# Reading a nanobody interface on an archaeal universal stress protein

A phenylalanine sits in a short loop between helical stretches of the target, a universal stress protein from Archaea. With nearby leucine and isoleucine side chains it forms a hydrophobic patch, flanked by glutamates. The binder that covers this site is a nanobody (VHH).

Target sequence: MSRFLVACDGSELSGKALEKAITMAREDDEIVVLYVIPQTLIEEFRGIIPEVTKAEAQDVVNKAADTVKARGRKAIVLVREGDIAKEIIHFAQELECSLILIGSRGMSKISTFALGSVAEQVAKNADRAVLIIK

Starting nanobody sequence: QVQLQESGGGLVQPGGSLRLSCAASGSSISGNIVGWYRQVPGKERELVATIIRERPPYFADSARGRFTISRGNAKNTVYLQMNNLKPEDTAVYYCWSFSFSLDADLTWGQGTQVTVSS

Predicted structure:
């Protein structure tokens, strides 16, 4: 039994990361779907913006979990608030994930060649294998 | 990294209209949370309008029915159309953009003054 952590944010690249995790997983493997709400959003905004963001985060991980389960895999869903790279690394350690899967960048589309800061930080600082989806 | 530049502020008579523009550079604001805050000196910032990803726009009660917000993704620009302006609308208006993703990034513009006076 192996456990793969997929960082999700609702973007196309995070969806590709999820699909890759599903195709790599064996039947008894588990897929952890983690969505991290950035601490800066929580600190800078009140009311409708954080409320909608928390609801969307939950919807994203639930939809991802449904996809994982429909493909015959076990899903673990997590929604956390914090520093995105630190939370990814922390929960990969805490849940003993053998692989972290993340998109090369978030939802920005101006530069398709730039590695996003979260992907770079996770790749530099994680103590386990990281698969970056381009 | 997104950089934001507001324009379109100025002096206008009560009942008048202004259109604020917020031009983004460095990165696309498509799919971001974008919006406008305003601040009267000595008071806390007040949300005016926001577009949360692809949802319909949200407006503060003070702006609803008089203001519209739109995002021109092709021009990477956010607009705030302000109609039927009142003296109470006098403030510095700030555009902002938040990347809703693994590249979390909050950017504020430098602000543009709107003054509604006879």
């Amino acid at each position: 039994m192996s456990r793969f952590l997929v960082a999700c944010d609702g973007s196309e690249l995070s969806g590709k990361a999820l699909e890759k995790a599903i195709t790599m997983a064996r039947e008894d493997d588990e897929i952890v779907v983690l969505y991290v709400i950035p601490q800066t959003l929580i600190e800078e905004f009140r009311g409708i913006i954080p409320e909608v963001t928390k609801a969307e985060a939950q919807d994203v991980v639930n939809k991802a979990a449904d996809t994982v389960k429909a493909r015959g895999r076990k899903a673990i869903v997590l929604v956390r608030e914090g520093d995105i790279a630190k939370e990814i690394i922390h929960f990969a350690q805490e849940l003993e994930c053998s692989l972290i899967l993340i998109g090369s960048r978030g939802m920005s589309k101006i530069s398709t060649f730039a590695l996003g800061s979260v992907a770079e930080q996770v790749a530099k600082n994680a103590d386990r294998a990281v698969l970056i989806i381009k | 990294q997104v950089q934001l530049q507001e324009s379109g502020g100025g002096l206008v008579q009560p009942g008048g209209s202004l259109r604020l523009s917020c031009a983004a550079s460095g990165s696309s604001i498509s799919g971001n949370i974008v919006g406008w805050y305003r601040q009267v000196p000595g008071k806390e910032r007040e949300l005016v309008a926001t577009i949360i990803r692809e949802r319909p726009p949200y407006f503060a009660d003070s702006a609803r029915g008089r203001f519209t917000i739109s995002r021109g993704n092709a021009k990477n620009t956010v607009y705030l159309q302000m109609n039927n302006l009142k003296p109470e609308d006098t403030a510095v208006y700030y555009c902002w953009s938040f990347s809703f993703s693994l590249d979390a990034d909050l950017t504020w513009g430098q602000g543009t003054q709107v003054t509604v006076s006879s």

Every structure and outcome here is a computational prediction, and none has been tested by experiment. Residues are numbered sequentially along each chain, without an antibody numbering scheme.

That phenylalanine is target F45, and at the start it meets binder Y37, W96, F98 and L106. Of the nanobody's three binding loops, CDR2 lies along target I48, I49, V52 and E56, while CDR3 extends from F45 to target D9 and V118. Each variant is compared with its parent, the best design up to that point.

## 1. L102->F

Binder L102, in CDR3, rests against target V118 and makes a backbone hydrogen bond to target D9. Compared with the parent, L102->F produces equivalent predicted binding and is not kept.

The backbone bond and V118 contact persist, and the ring also reaches target A7, C8, I84 and I102. Touching more of the target evidently need not make a better design.

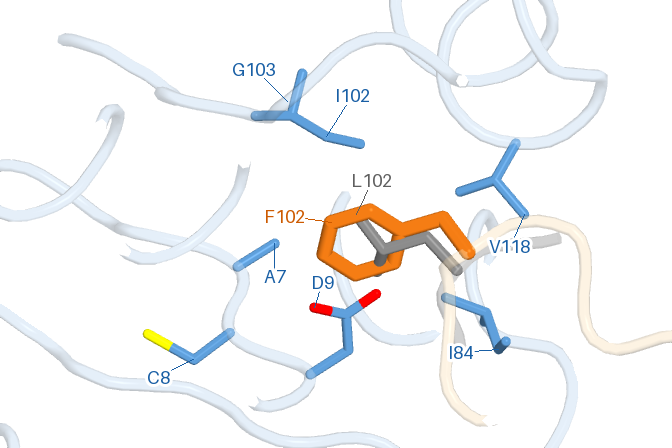
L102->F, with the old side chain in gray, the new one in orange, and target residues including A7, D9, I84, I102 and V118 in blue. Only one of the repeated predictions is pictured each time, with dashes for its possible hydrogen bonds; a bond that most other predictions lack is treated as absent in the text.

## 2. F98->M

Binder F98, also in CDR3, lies against target P38, T40, L41 and F45. All told, the F98->M variant is predicted to bind more weakly, so the parent stays.

The variant cannot be placed reliably on the target, leaving its contacts unknown. Methionine is hydrophobic but flexible, and may be a poor replacement for a flat, rigid ring.

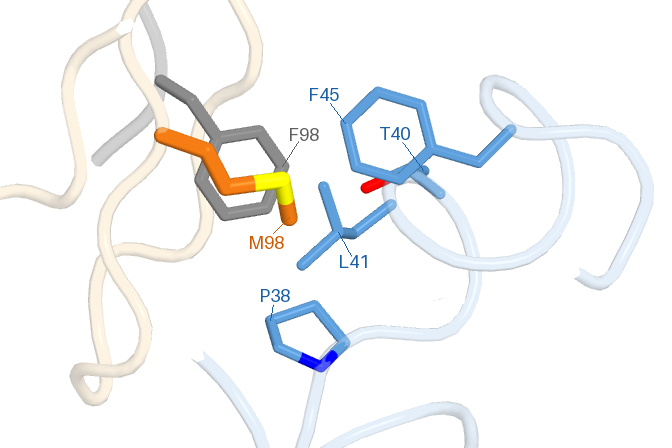
F98->M beside target P38, T40, L41 and F45.

## 3. F98->N

This substitution puts a small polar amide where binder F98 meets target P38, T40, L41 and F45. Carrying F98->N, the nanobody is expected to be a weaker binder than the parent, and F98 remains.

No dependable model of the complex emerges. Asparagine would probably fill less of the space and bury polar atoms against a mostly nonpolar surface.

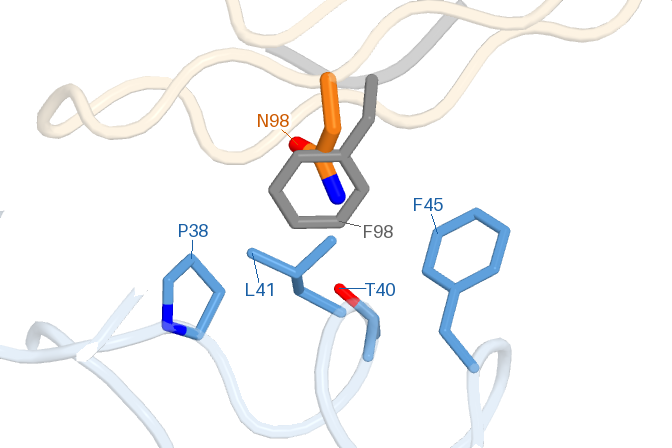
F98->N with target P38, T40, L41 and F45.

## 4. Y58->P

Binder Y58, in CDR2, leans on target I48. In terms of predicted binding, Y58->P is a step backward from the parent and is dropped.

The variant's placement is uncertain. Proline removes the aromatic ring, restricts the backbone and lacks an amide hydrogen, so either lost packing or a distorted CDR2 could be responsible.

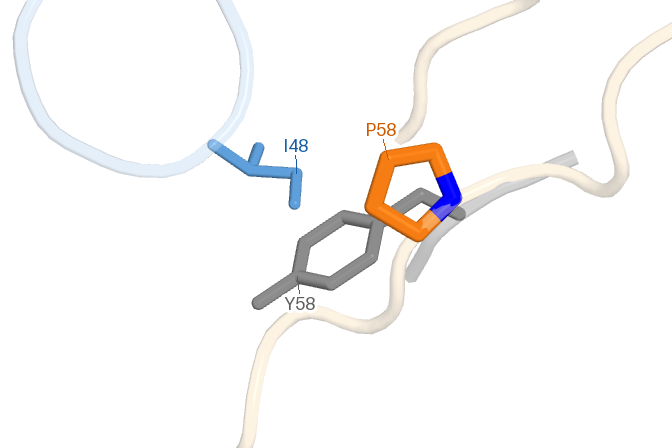
Y58->P near target I48, with the variant laid onto the parent's pose.

## 5. G31->L

Binder G31, in CDR1, only grazes target M107. The prediction for G31->L is that affinity goes down, and the parent is retained.

There is no trustworthy bound structure to inspect. Leucine may be too bulky here, or the loop may need a backbone shape that glycine adopts more easily.

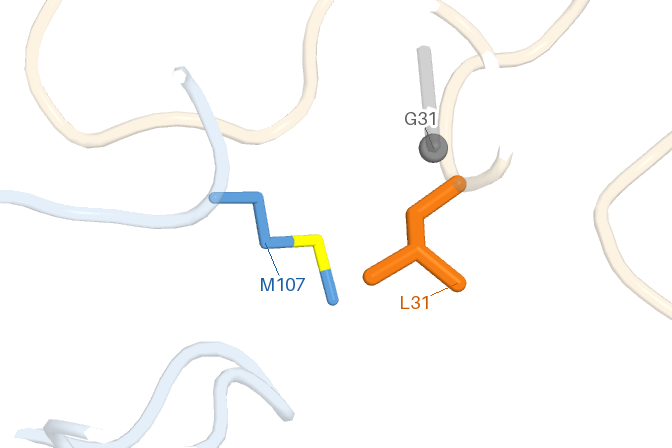
G31->L next to target M107.

## 6. L102->W

The largest aromatic side chain replaces binder L102, which touches target V118 and bonds through its backbone to D9. With L102->W, modelled binding is essentially untouched, so leucine stays.

The binder shifts on the target. Tryptophan keeps both interactions, adds contacts with target A7, C8, Y35, I84 and I88, and hydrogen bonds to the backbone of target V36. The cost of accommodating it may offset these gains.

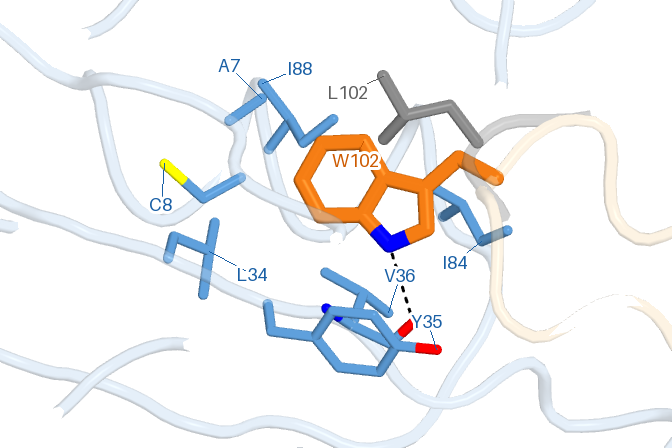
L102->W among target A7, C8, Y35, V36, I84 and I88.

## 7. R55->G

Binder R55, in CDR2, touches target V52 and forms a salt bridge with target E56. Set against the parent, R55->G gives about the same predicted binding and is not carried forward.

Glycine makes no consistent contact with the target. The salt bridge therefore seems dispensable, perhaps because binder R53 also pairs with E56.

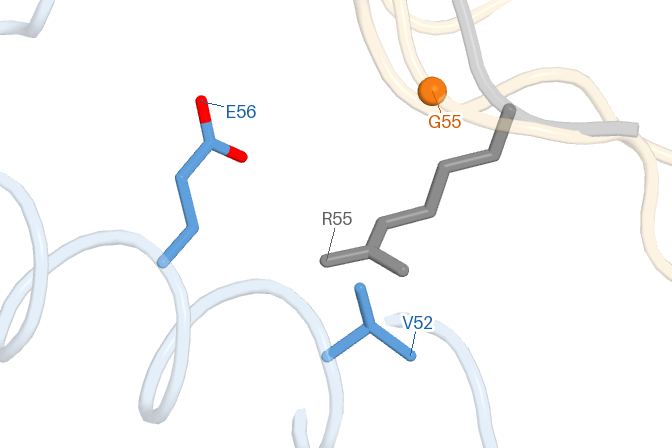
R55->G beside target V52 and E56.

## 8. L102->Y

Tyrosine brings a ring and a hydroxyl to binder position 102, where leucine contacts target V118 and D9. Overall, the L102->Y variant is computed to bind much as the parent does, and the parent stands.

Tyrosine hydrogen bonds to the backbone of target A7 and G103 and touches target C8, S14 and I102. The D9 backbone bond and V118 contact persist, as with phenylalanine and tryptophan, and may be most of what this position supplies.

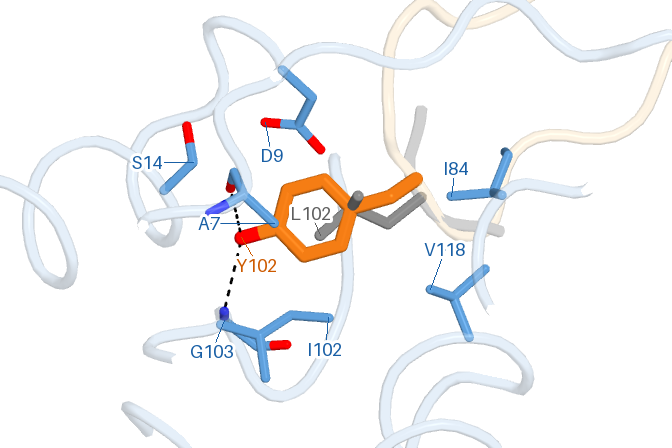
L102->Y among target A7, D9, S14, I102, G103 and V118.

## 9. R53->S

Binder R53, in CDR2, forms a salt bridge with target E56 and lies against target M107. With R53->S, the nanobody is predicted to be a weaker binder than the parent, so arginine is kept.

The modelled complex is too uncertain to read. Serine is short and uncharged, and probably cannot replace either interaction. Compare binder R55: arginines that share a partner need not matter equally.

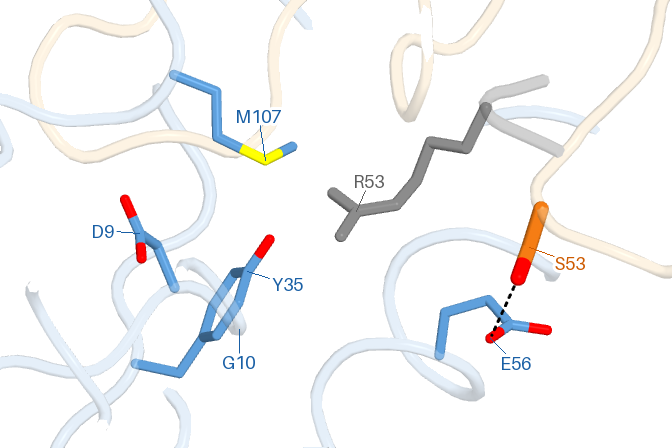
R53->S with target D9, G10, Y35, E56 and M107.

## 10. F98->L

A branched aliphatic side chain replaces the binder's F98 ring against target P38, T40, L41 and F45. For predicted binding, F98->L is a loss relative to the parent and is set aside.

Again, no reliable bound arrangement is found. Taken with methionine and asparagine, this suggests that the position needs the ring's size and shape, and that hydrophobicity alone is insufficient.

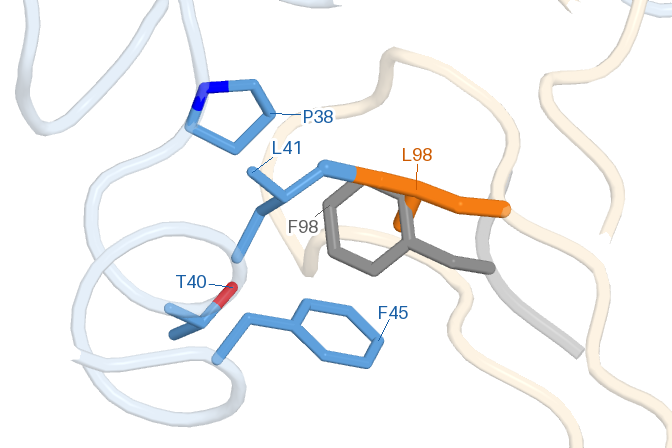
L98 and F98 of the F98->L substitution near target P38, T40, L41 and F45.

## 11. R55->S

Serine replaces binder R55, the CDR2 arginine that touches target V52 and pairs with E56. Predicted affinity for R55->S comes out flat, and the parent is unchanged.

Serine hydrogen bonds to target E56, and there is a backbone hydrogen bond as well. Since glycine fares similarly without them, these bonds probably contribute little.

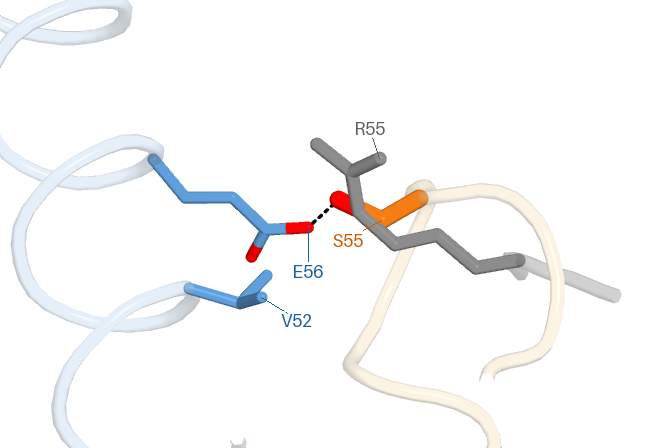
R55->S alongside target V52 and E56.

## 12. L106->H

Binder L106, late in CDR3, sits against target E44 and F45. With L106->H made, binding is expected to improve, and this variant becomes the parent.

Histidine stays against F45 and adds a hydrogen bond to E44. A polar ring plausibly suits this boundary between aromatic and acidic residues better than leucine does. Other contacts rearrange and may contribute: binder R55 gains a salt bridge with target D59, binder W96 reaches target L41, and binder I52 trades target I49 for E56.

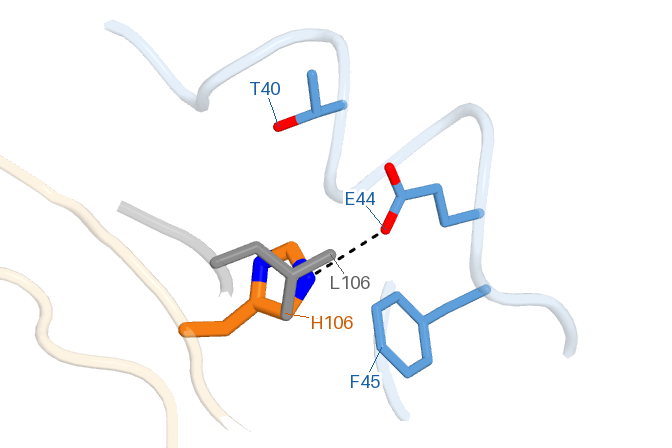
L106->H beside target T40, E44 and F45.

## 13. I52->H

In the new parent, binder I52 in CDR2 contacts target V52 and E56. Relative to that parent, I52->H produces far looser predicted binding and is discarded.

The variant has no well-defined position on the target. A polar, flat ring may fit badly where an aliphatic side chain meets the helix, even with a glutamate nearby.

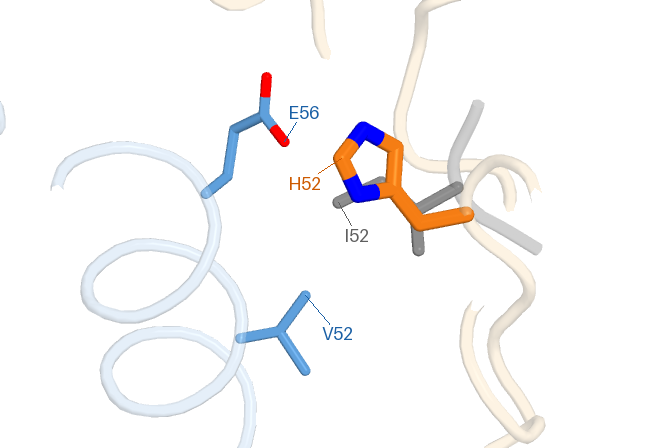
I52->H near target V52 and E56.

## 14. I52->L

Binder I52, against target V52 and E56, now changes to its isomer. All told, the I52->L variant is predicted to bind more strongly. It becomes the parent, carrying H106 along.

Leucine touches target E56 and gains no new partner, so the contacts do not explain the improvement. Moving the branch point away from the backbone may ease the fit while preserving the nonpolar character that histidine gives up.

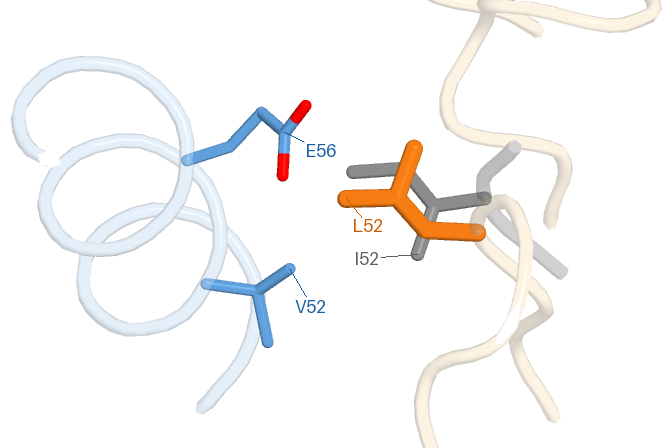
I52->L with target V52 and E56.

## 15. G26->S

Binder G26, in CDR1, has no lasting contact with the target. Carrying G26->S, the nanobody is expected to bind no differently from the parent, and glycine stays.

Serine does not engage the target either, which is the likely reason that so little changes.

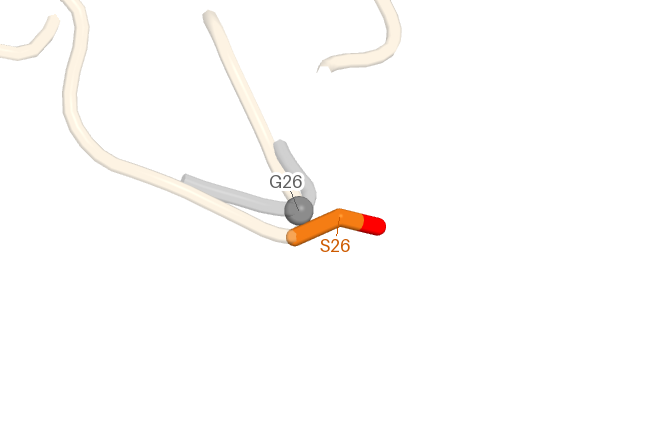
G26->S, with no target residue close enough to be drawn.

## 16. I33->L

Binder I33, in CDR1, touches target T53 in the current parent. In terms of modelled binding, I33->L is an improvement, and it joins L52 and H106 in a new parent.

Leucine contacts target I49 instead, while binder D103 loses its packing and salt bridge with target R105. A better fit to the hydrophobic patch may outweigh that loss. However, I33 also touches I49 in the starting design, so that contact alone is an incomplete explanation.

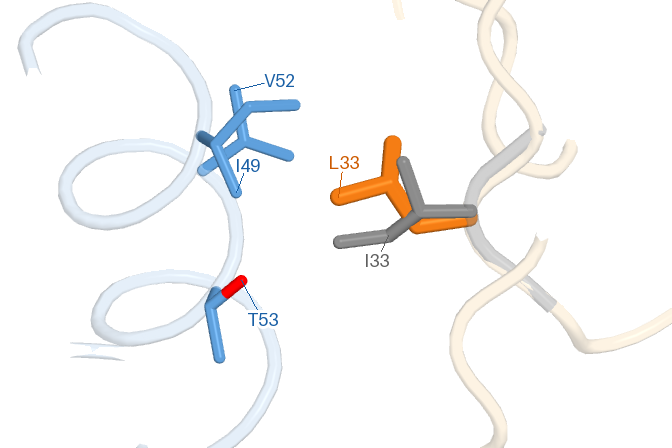
I33->L beside target I49, V52 and T53.

## 17. H106->I

Binder H106, in CDR3, hydrogen bonds to target E44 and rests on F45. Predicted affinity for H106->I falls steeply, and histidine is retained.

Isoleucine touches target L41, E44 and F45, but its side chain cannot hydrogen bond. Binder L33 loses target I49 and binder W96 loses target L41, although binder R45 gains a salt bridge with E44. Both leucine and isoleucine fare worse than histidine here, which suggests that the polar ring matters.

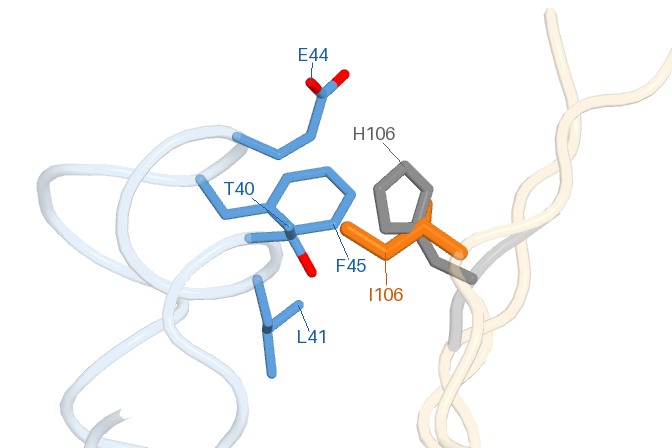
H106->I among target T40, L41, E44 and F45.

## The final design and what the target wants

The best design carries I33->L, I52->L and L106->H, and is predicted to bind far better than the starting nanobody, with a confidently modelled interface.

Final nanobody sequence: QVQLQESGGGLVQPGGSLRLSCAASGSSISGNLVGWYRQVPGKERELVATILRERPPYFADSARGRFTISRGNAKNTVYLQMNNLKPEDTAVYYCWSFSFSLDADHTWGQGTQVTVSS

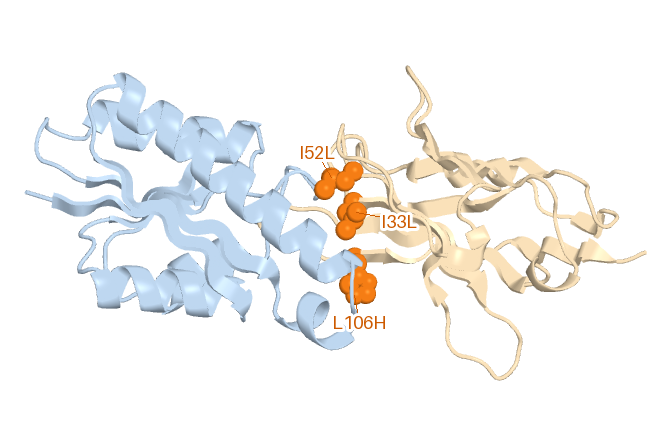
The whole final complex, with the target in pale blue, the binder in pale orange, and side chains that differ from the start as orange spheres.

The predictions favor aromatic and aliphatic cover for the target's hydrophobic patch. Binder Y37, W96, H106 and W108 surround target F45, binder F98 covers target P38 and L41, and binder Y58 meets target I48. Phenylalanine is preferred at binder position 98, and leucine over isoleucine at 33, against target I49, and at 52, which touches both target V52 and E56 in the final model.

At the acidic edges, the predictions favor specific polar partners: histidine at binder position 106 for target E44, and arginine at 53 for target E56. Binder position 102 accepts leucine or an aromatic residue, each keeping its hold on target D9 and V118. Binder positions 26 and 55 tolerate the small residues tried.

The binder substitutions to avoid, on these predictions, are nonaromatic residues at 98, proline at 58, leucine at 31, serine at 53 and, above all, histidine at 52 or isoleucine at 106.